The target is a 4-oxalocrotonate tautomerase-like domain-containing protein from Microbacteriaceae, possibly a single domain of it. Its site is a helical face and an adjoining loop, where charged side chains surround a small hydrophobic patch.

Target sequence: MPLVNVKLFEHRLREDPELAKRLAVAIDEVVAEHCTAPGGKRPDTWVTVEGVPREQWTFNGETR

The binder is an antibody Fv, numbered sequentially along each chain rather than by an antibody scheme.

Starting design: VH: EVQLLESGPGLVKPSQTLSLTCTVSGGSVSESFNRYSWIRQHPGKGLEWIGYIASTGNIQYNPSLKSRVAMSVDTSKNQFSLTLSSVTAADTAVYYCARNNIAGLEKEIWGQGTLVTVSS VL: DIQMTQSPSSLSASVGDRVTIACRASQSINSYLNWYQQKPGKAPKLLIYAADLLGSGVPSRFSGSGSGTDFTLTISSVRPEDFATYFCQQTYSRPRTFGQGTKVDIK

Predicted complex (target, then binder):
């Protein structure tokens, strides 16, 4: 059972209320295309989209 | 700006093989995440999914047609194709090609359709 | 194969009416359901995917709802360009079967 977790800046989810669903549905379909079960069946898949406040991100120790 | 156009014979005799080609313009058939589908619409009976071929090479066929159908992509001609063997009058339909991109499911592009009649 | 049954098979509506069309699957398809609009002589056009997400460029008067086996397409206020035939399609499993269609006529 595949699991995909997407973390993105929290404000993206606030600014676009449908973003989480659109993104999760697209990822679900990508997983189904690449990870089909024997016989071409769609795998059961968890996709979660999580907003993380911008201040809680760092890249190589720097806030961006 | 991406457009699809079906081409092929309008009349096919029973027991022969139906061959259709869908030409892609305004985009590349080799772009990632694409699915290239064939759908047909029977007179008075509605829509029937034939199958798709994905840019990954994955192929899914309607199980009722799988023994007679083949799909392929020709990147040099920017086309994808359908063959359906051993046709009968039941295969008379308008044949549509369609493309979607699984990273952007909100867009699905269809050709205009081409009528194929199977008759002696 | 998963059978998709639409109701009604046809309906008549006046401009401005609220129109609802039902689609029932013979087994659960979760939310893997599309809605299409088809006008005579034209290819189907995607209206709704994943049961309730609008296709590109589709007016907000169209909406979808449902999950599992029972789904609804709603046109909140019908316009002249909405008189067409509507199809549901399940994309859960092969073959990706369509409903038989619902014709929406002007009255």
């Amino acid at each position: 059972m595949p699991l995909v977790n997407v973390k993105l800046f929290e404000h993206r989810l606030r600014e676009d209320p449908e973003l989480a669903k659109r993104l999760a549905v697209a990822i679900d379909e990508v997983v189904a295309e690449h990870c089909t079960a024997p016989g071409g069946k769609r795998p059961d898949t968890w996709v979660t989209v999580e907003g993380v406040p911008r201040e809680q991100w760092t890249f190589n120790g720097e806030t961006r | 700006e991406v457009q699809l156009l079906e081409s092929g014979p309008g009349l096919v005799k029973p027991s022969q093989t139906l061959s259709l080609t869908c030409t892609v313009s305004g985009g590349s058939v080799s772009e990632s995440f694409n699915r290239y589908s064939w759908i047909r619409q029977h007179p008075g009976k509605g829509l029937e999914w034939i199958g798709y071929i994905a840019s990954t090479g994955n192929i899914q066929y309607n199980p009722s047609l799988k023994s007679r159908v083949a799909m392929s992509v020709d990147t040099s001609k920017n086309q994808f194709s359908l063959t359906l063997s051993s046709v009968t009058a039941a295969d008379t339909a308008v044949y549509y090609c369609a493309r979607n991109n699984i990273a952007g499911l909100e867009k699905e592009i269809w050709g205009q359709g081409t009528l194929v009649t199977v008759s002696s | 194969d998963i059978q998709m049954t639409q109701s009604p098979s046809s309906l008549s509506a006046s401009v401005g009416d609220r129109v609802t069309i039902a689609c029932r699957a013979s087994q659960s398809i979760n939310s893997y359901l599309n809605w299409y609009q088809q006008k005579p002589g034209k290819a189907p056009k995607l209206l709704i995917y994943a049961a309730d997400l609008l296709g590109s460029g589709v007016p907000s008067r169209f909406s979808g709802s449902g999950s599992g086996t029972d789904f609804t397409l709603t046109i909140s206020s019908v316009r002249p360009e909405d008189f067409a035939t509507y199809f549901c399609q399940q994309t859960y499993s092969r073959p990706r079967t369509f409903g038989q269609g619902t014709k929406v006529d002007i009255k």

All structures and outcomes here come from computation, not experiment. Each mutant is built on and compared with the current lead, initially the starting design. Antibody residues are identified by chain; the others belong to the target.

The first mutant has heavy-chain leucine in place of Phe33, which rests on target Val30; tyrosine in place of Thr56, which hydrogen-bonds to Glu33; and tyrosine in place of Ile102, which lies against Glu29, Val30 and Glu33. It also has aspartate in place of light-chain Ala50, beside Val25. The combination is predicted to impair binding. Both tyrosines hydrogen-bond to Glu33, but heavy-chain Leu33 loses Val30 and Tyr102 loses Glu29. Lost packing, or a charge pressed against Val25, may outweigh the gains.

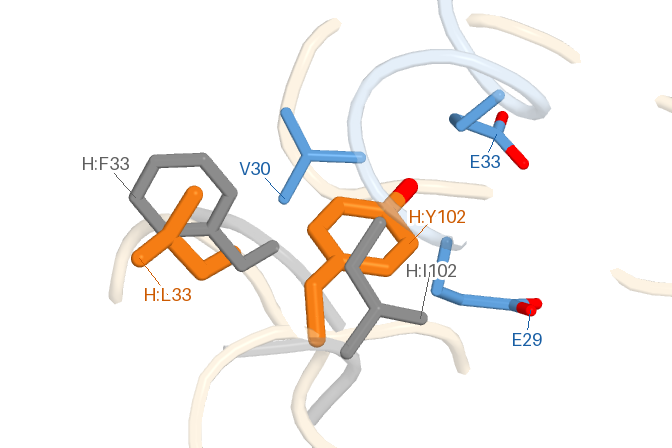
Heavy-chain tyrosine in place of Ile102 and leucine in place of Phe33, with old side chains gray, new ones orange, and target Glu29, Val30 and Glu33 blue. Throughout, dashed lines are the polar contacts of just the one model drawn; a bond that most other predictions lack is treated as absent in the text.

In light-chain CDR3, the next mutant puts methionine in place of Tyr92, which grazes target Arg42, and serine in place of Arg94, which hydrogen-bonds to the Gly39 backbone. Predicted binding is essentially unchanged, and the current lead stays. The methionine brushes Lys41 and Arg42, while the serine makes no lasting contact, suggesting that the bond to Gly39 contributes little.

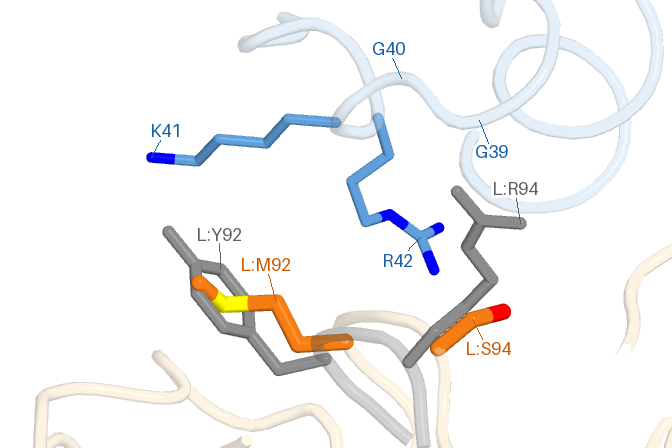
Light-chain methionine in place of Tyr92 and serine in place of Arg94, near target Gly39, Lys41 and Arg42.

Heavy-chain CDR2 then receives lysine in place of both Tyr52, which hydrogen-bonds to target Glu33, and Gln60, which skims Thr36 and Gly40. The light chain receives tryptophan in place of Asp52, salt-bridged to Lys21, and tyrosine in place of Thr91, whose backbone bonds to Arg42. These replacements are predicted to impair binding severely. The complex cannot be modelled reliably, so lost polar bonds and crowding by larger rings are only possible explanations.

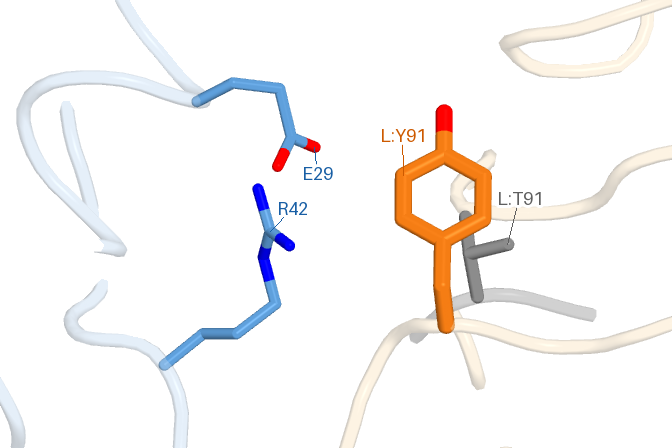
Light-chain tyrosine in place of Thr91, with target Glu29 and Arg42.

Another mutant has heavy-chain glutamine in place of Arg35, which pairs with target Glu29 and Glu33; aspartate in place of Thr56 and histidine in place of Asn58, both hydrogen-bonded to Glu33; and methionine in place of Leu105, which covers Val25 and Glu29. This is predicted to impair binding greatly, with no dependable placement of the antibody. Removing a positive charge and adding a negative one beside the glutamates is a plausible cause.

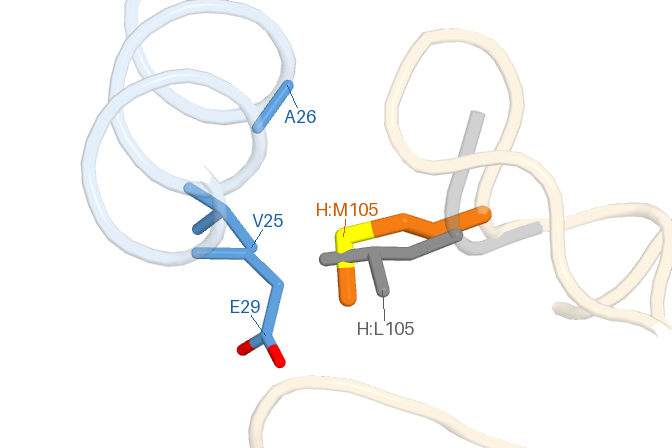
Heavy-chain methionine in place of Leu105, with target Val25, Ala26 and Glu29.

Valine in place of heavy-chain Leu105, on target Val25 and Glu29, comes next with three light-chain replacements: isoleucine in place of Tyr49, also on Val25; glycine in place of Asp52, the partner of Lys21; and tyrosine in place of Leu53, which spans Lys21, Arg22 and Val25. Together they are predicted to impair binding. The structure is uncertain, but reshaping so much of the cover over Val25 while removing a salt bridge could spoil the fit.

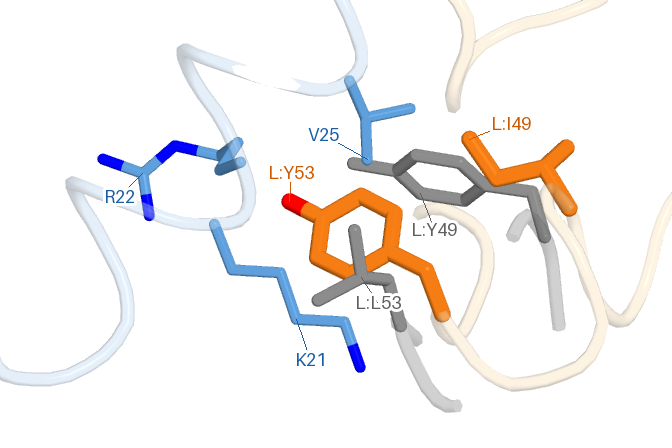
Light-chain tyrosine in place of Leu53 and isoleucine in place of Tyr49, near target Lys21, Arg22 and Val25.

Threonine in place of the same heavy-chain Leu105 is paired with valine in place of light-chain Tyr32, which hydrogen-bonds to target Asp28 and lies against it and Arg42. The pair is predicted to impair binding, again without a trustworthy structure. Both new side chains are shorter and may fall short of the target, and valine has no hydroxyl to offer Asp28.

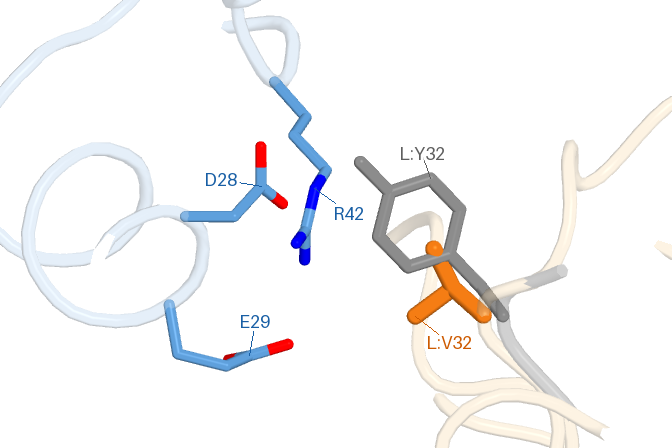
Light-chain valine in place of Tyr32, with target Asp28, Glu29 and Arg42.

The following mutant has heavy-chain histidine in place of Thr56, a hydrogen-bond partner of target Glu33, and leucine in place of Ile102, which touches Glu29, Val30 and Glu33. It is predicted to improve binding and becomes the current lead. The histidine keeps the bond and settles against Glu33 and His34, while the leucine retains the isoleucine's contacts. Heavy-chain Tyr52 now leans on Glu33, though Phe33 leaves Val30. Closer enclosure of Glu33 may help, but the earlier tyrosine at heavy-chain 56 made the same contacts, so these alone do not guarantee a gain.

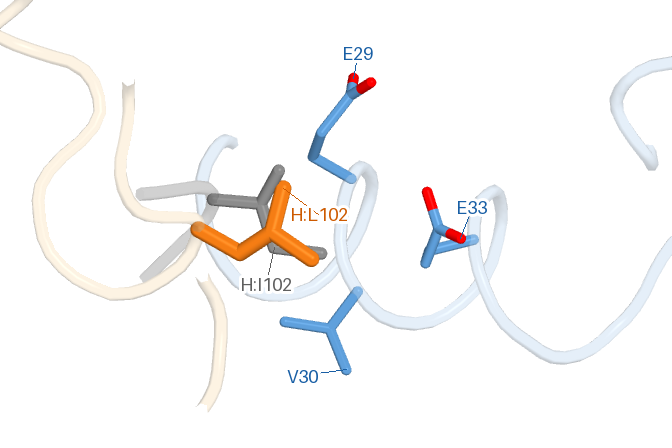
Heavy-chain leucine in place of Ile102, with target Glu29, Val30 and Glu33.

Arginine in place of heavy-chain Asn58, which hydrogen-bonds to target Glu33, is joined by replacements at positions without steady contacts: heavy-chain leucine in place of Ala103 and arginine in place of Gly104, and serine in place of light-chain Asn30. This set is predicted to improve binding, and all four carry forward. Heavy-chain Arg58 forms a salt bridge with Glu33 and reaches the Gly40 backbone, Leu103 grazes Ala26 and Val30, and light-chain Tyr92 now rests on Arg42. The other two still make no steady contact. The added charge pair is an appealing explanation, though it is not tested alone.

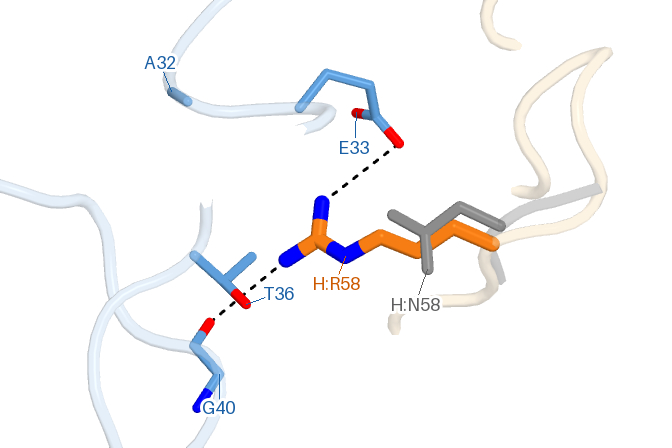
Heavy-chain arginine in place of Asn58, near target Ala32, Glu33, Thr36 and Gly40.

Next come heavy-chain glutamine in place of Asn34 and leucine in place of Asn100, with isoleucine in place of light-chain Pro95. None of the original residues steadily touches the target. The mutant is predicted to improve binding and takes over as the current lead. The new residues also stay clear, but heavy-chain Phe33 regains target Val30, Arg58 bonds to the Glu33 backbone and Leu105 reaches Ala26, while Leu102 loses Glu29 and Val30. Direct contacts do not explain the gain, which may reflect repositioned loops.

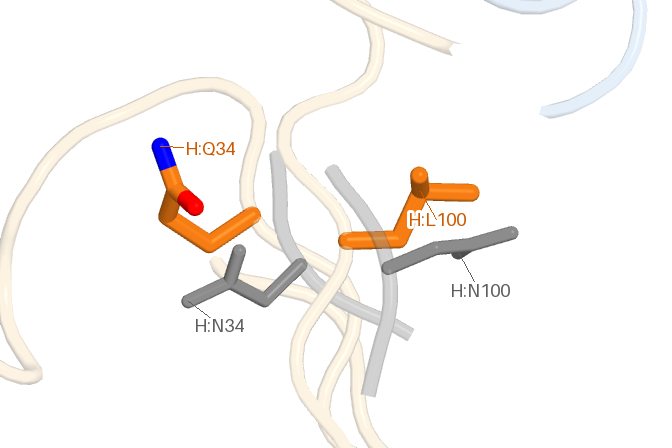
Heavy-chain glutamine in place of Asn34 and leucine in place of Asn100, with no target residue near enough to draw.

Glycine in place of heavy-chain Arg35, paired with target Glu29 and Glu33, is combined with light-chain arginine in place of Tyr32, now bonded to both Asp28 and Arg42; proline in place of Tyr49, on Val25; and phenylalanine in place of Arg96, which pairs with Glu29 and sits near Arg42. The result is predicted to impair binding sharply, and no convincing complex emerges. Losing both salt-bridge partners of Glu29 could be costly, as could proline in the framework.

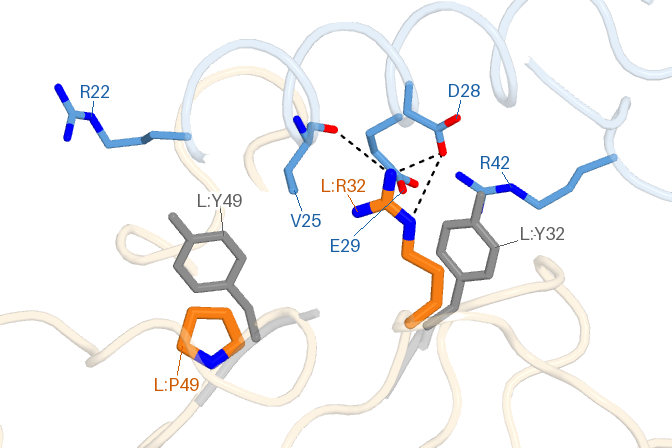
Light-chain arginine in place of Tyr32 and proline in place of Tyr49, near target Val25, Asp28 and Arg42.

A further mutant restores isoleucine in place of heavy-chain Leu102, now touching only target Glu33. It adds light-chain glutamate in place of Tyr49, on Val25, and arginine in place of Tyr92, on Arg42. These changes are predicted to impair binding substantially. The isoleucine recovers Glu29 and Val30, the glutamate pairs with Arg22, and the arginine pairs with Asp44 but approaches the like-charged Arg42. Light-chain positions 49 and 53 both release Val25, so the new salt bridges apparently cannot offset lost packing and possible repulsion.

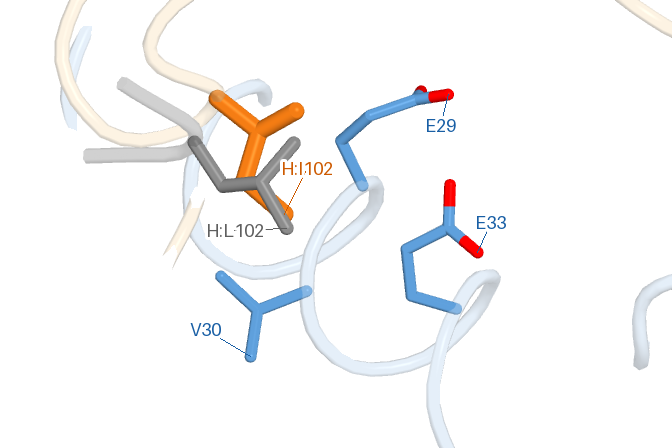
Heavy-chain isoleucine in place of Leu102, with target Glu29, Val30 and Glu33.

Light-chain CDR2 next takes valine in place of Ala50, against target Val25, and aspartate in place of Leu53, against Lys21 and Val25. The two are predicted to impair binding. The valine keeps its contact, while the aspartate gains a salt bridge to Lys21 but abandons Val25. Light-chain Tyr32 also loses its bond to Arg42. An exposed charge pair may be worth less here than hydrophobic cover.

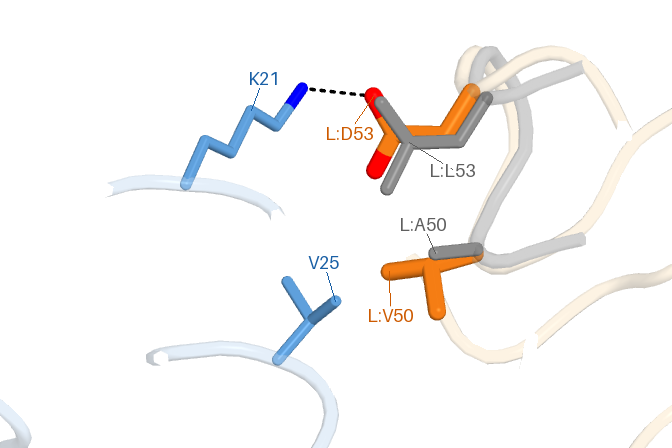
Light-chain aspartate in place of Leu53 and valine in place of Ala50, with target Lys21 and Val25.

Consider light-chain glutamine in place of Tyr32, which lies against and bonds to target Asp28 and Arg42, with arginine in place of Thr91, whose backbone bonds to Arg42. This pairing is predicted to impair binding. The backbone bond survives, since it needs no particular side chain, but the glutamine only brushes the target and light-chain Tyr92 loses Arg42. A flexible amide probably cannot match tyrosine's broad ring and well-placed hydroxyl.

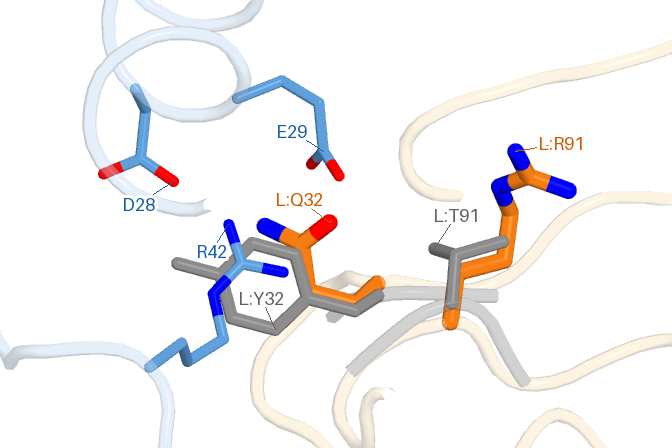
Light-chain glutamine in place of Tyr32 and arginine in place of Thr91, near target Asp28, Glu29 and Arg42.

Another light-chain mutant has arginine in place of Tyr49, on target Val25, and phenylalanine in place of Leu53, on Lys21 and Val25. It is predicted to impair binding markedly. The arginine finds no steady partner, the phenylalanine shifts to Arg22, and heavy-chain Arg104 comes near that same positive residue. Uncovering Val25 again seems a likely cost, even though phenylalanine is itself hydrophobic.

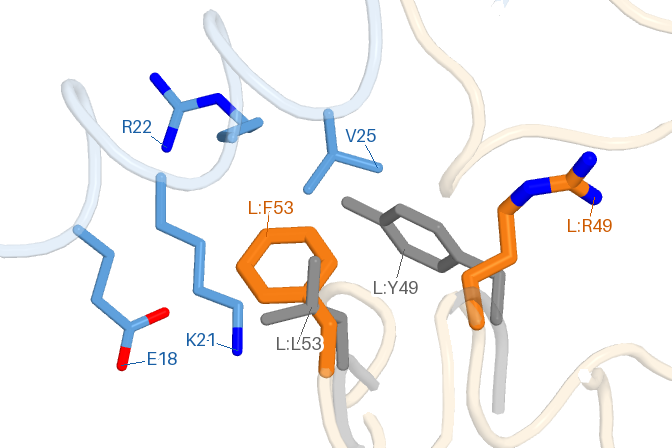
Light-chain phenylalanine in place of Leu53 and arginine in place of Tyr49, near target Lys21, Arg22 and Val25.

Heavy-chain glutamate in place of Arg35, the partner of target Glu29 and Glu33, accompanies threonine in place of His56, which contacts Glu33 and His34. Methionine also goes in place of light-chain Arg94, now bonded to Thr36 and the backbones of Ala32, Glu33 and Cys35. The trio is predicted to impair binding heavily. The threonine preserves the histidine's contacts, but the glutamate faces Glu33, the methionine trades its predecessor's bonds for packing on Arg42, and light-chain Arg96 loses Glu29. Charge reversal and lost hydrogen bonds probably both contribute.

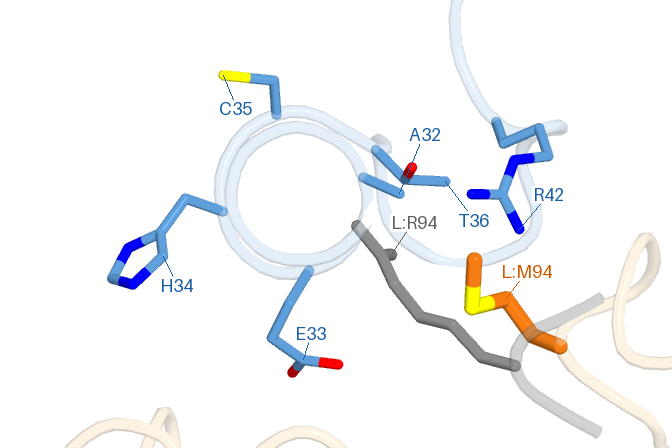
Light-chain methionine in place of Arg94, near target Ala32, Glu33, Cys35, Thr36 and Arg42.

Heavy-chain lysine in place of Arg35, which bridges target Glu29 and Glu33, comes with isoleucine in place of Tyr52 and aspartate in place of Arg58, both bonded to Glu33. These are predicted to impair binding by a wide margin. The lysine pairs only with Glu33, the isoleucine makes no steady contact, and the aspartate brings negative charge beside Glu33. Dismantling the network around that glutamate likely explains the loss.

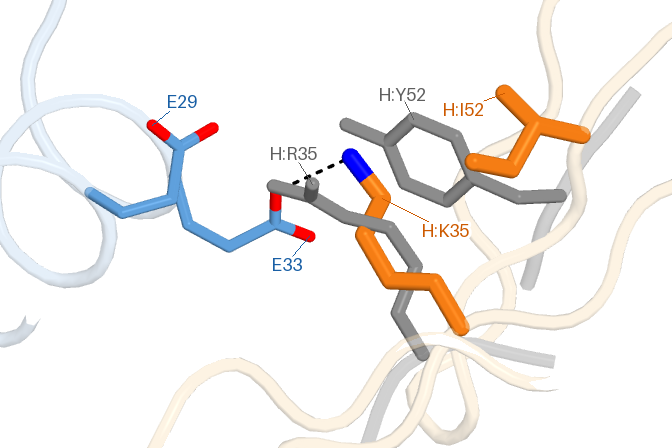
Heavy-chain lysine in place of Arg35 and isoleucine in place of Tyr52, with target Glu29 and Glu33.

The best design therefore carries heavy-chain Gln34, His56, Arg58, Leu100, Leu102, Leu103 and Arg104, with light-chain Ser30 and Ile95. Relative to the start, it is predicted to improve binding greatly, and its interface is modelled with confidence.

Final design: VH: EVQLLESGPGLVKPSQTLSLTCTVSGGSVSESFQRYSWIRQHPGKGLEWIGYIASHGRIQYNPSLKSRVAMSVDTSKNQFSLTLSSVTAADTAVYYCARLNLLRLEKEIWGQGTLVTVSS VL: DIQMTQSPSSLSASVGDRVTIACRASQSISSYLNWYQQKPGKAPKLLIYAADLLGSGVPSRFSGSGSGTDFTLTISSVRPEDFATYFCQQTYSRIRTFGQGTKVDIK

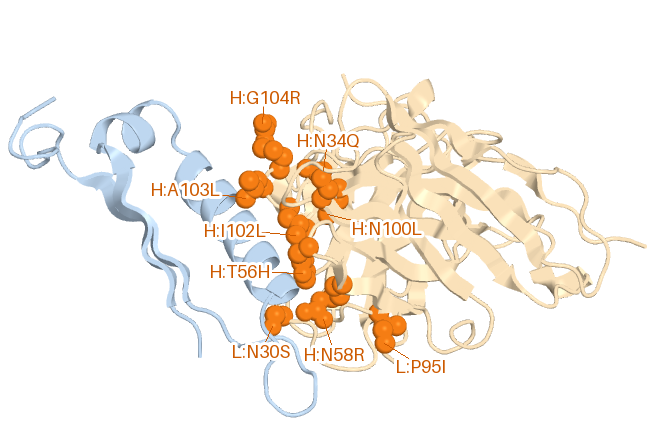
The whole final complex, with the target pale blue, the binder pale orange and side chains that differ from the start as orange spheres.

Because replacements always come in groups, individual preferences remain inferences. The predictions favor positive charges and hydrogen-bond donors around target Glu29 and Glu33: arginines at heavy-chain 35 and 58 and light-chain 96, supported by heavy-chain Tyr52 and His56. They favor uncharged, well-fitting cover for target Val25 from heavy-chain Leu105 and light-chain Tyr49, Ala50 and Leu53, with heavy-chain Phe33 on Val30 and Leu102 against Glu33. Target Asp28 and Arg42 suit a tyrosine at light-chain 32, with Tyr92 alongside, while light-chain Asp52 meets Lys21 and Arg94 bonds where the helix turns into loop. The changes to avoid, by these predictions, are acidic residues beside Glu33, added positive charge near Arg42, shorter side chains at heavy-chain 105 or light-chain 32, and peripheral salt bridges gained by uncovering Val25.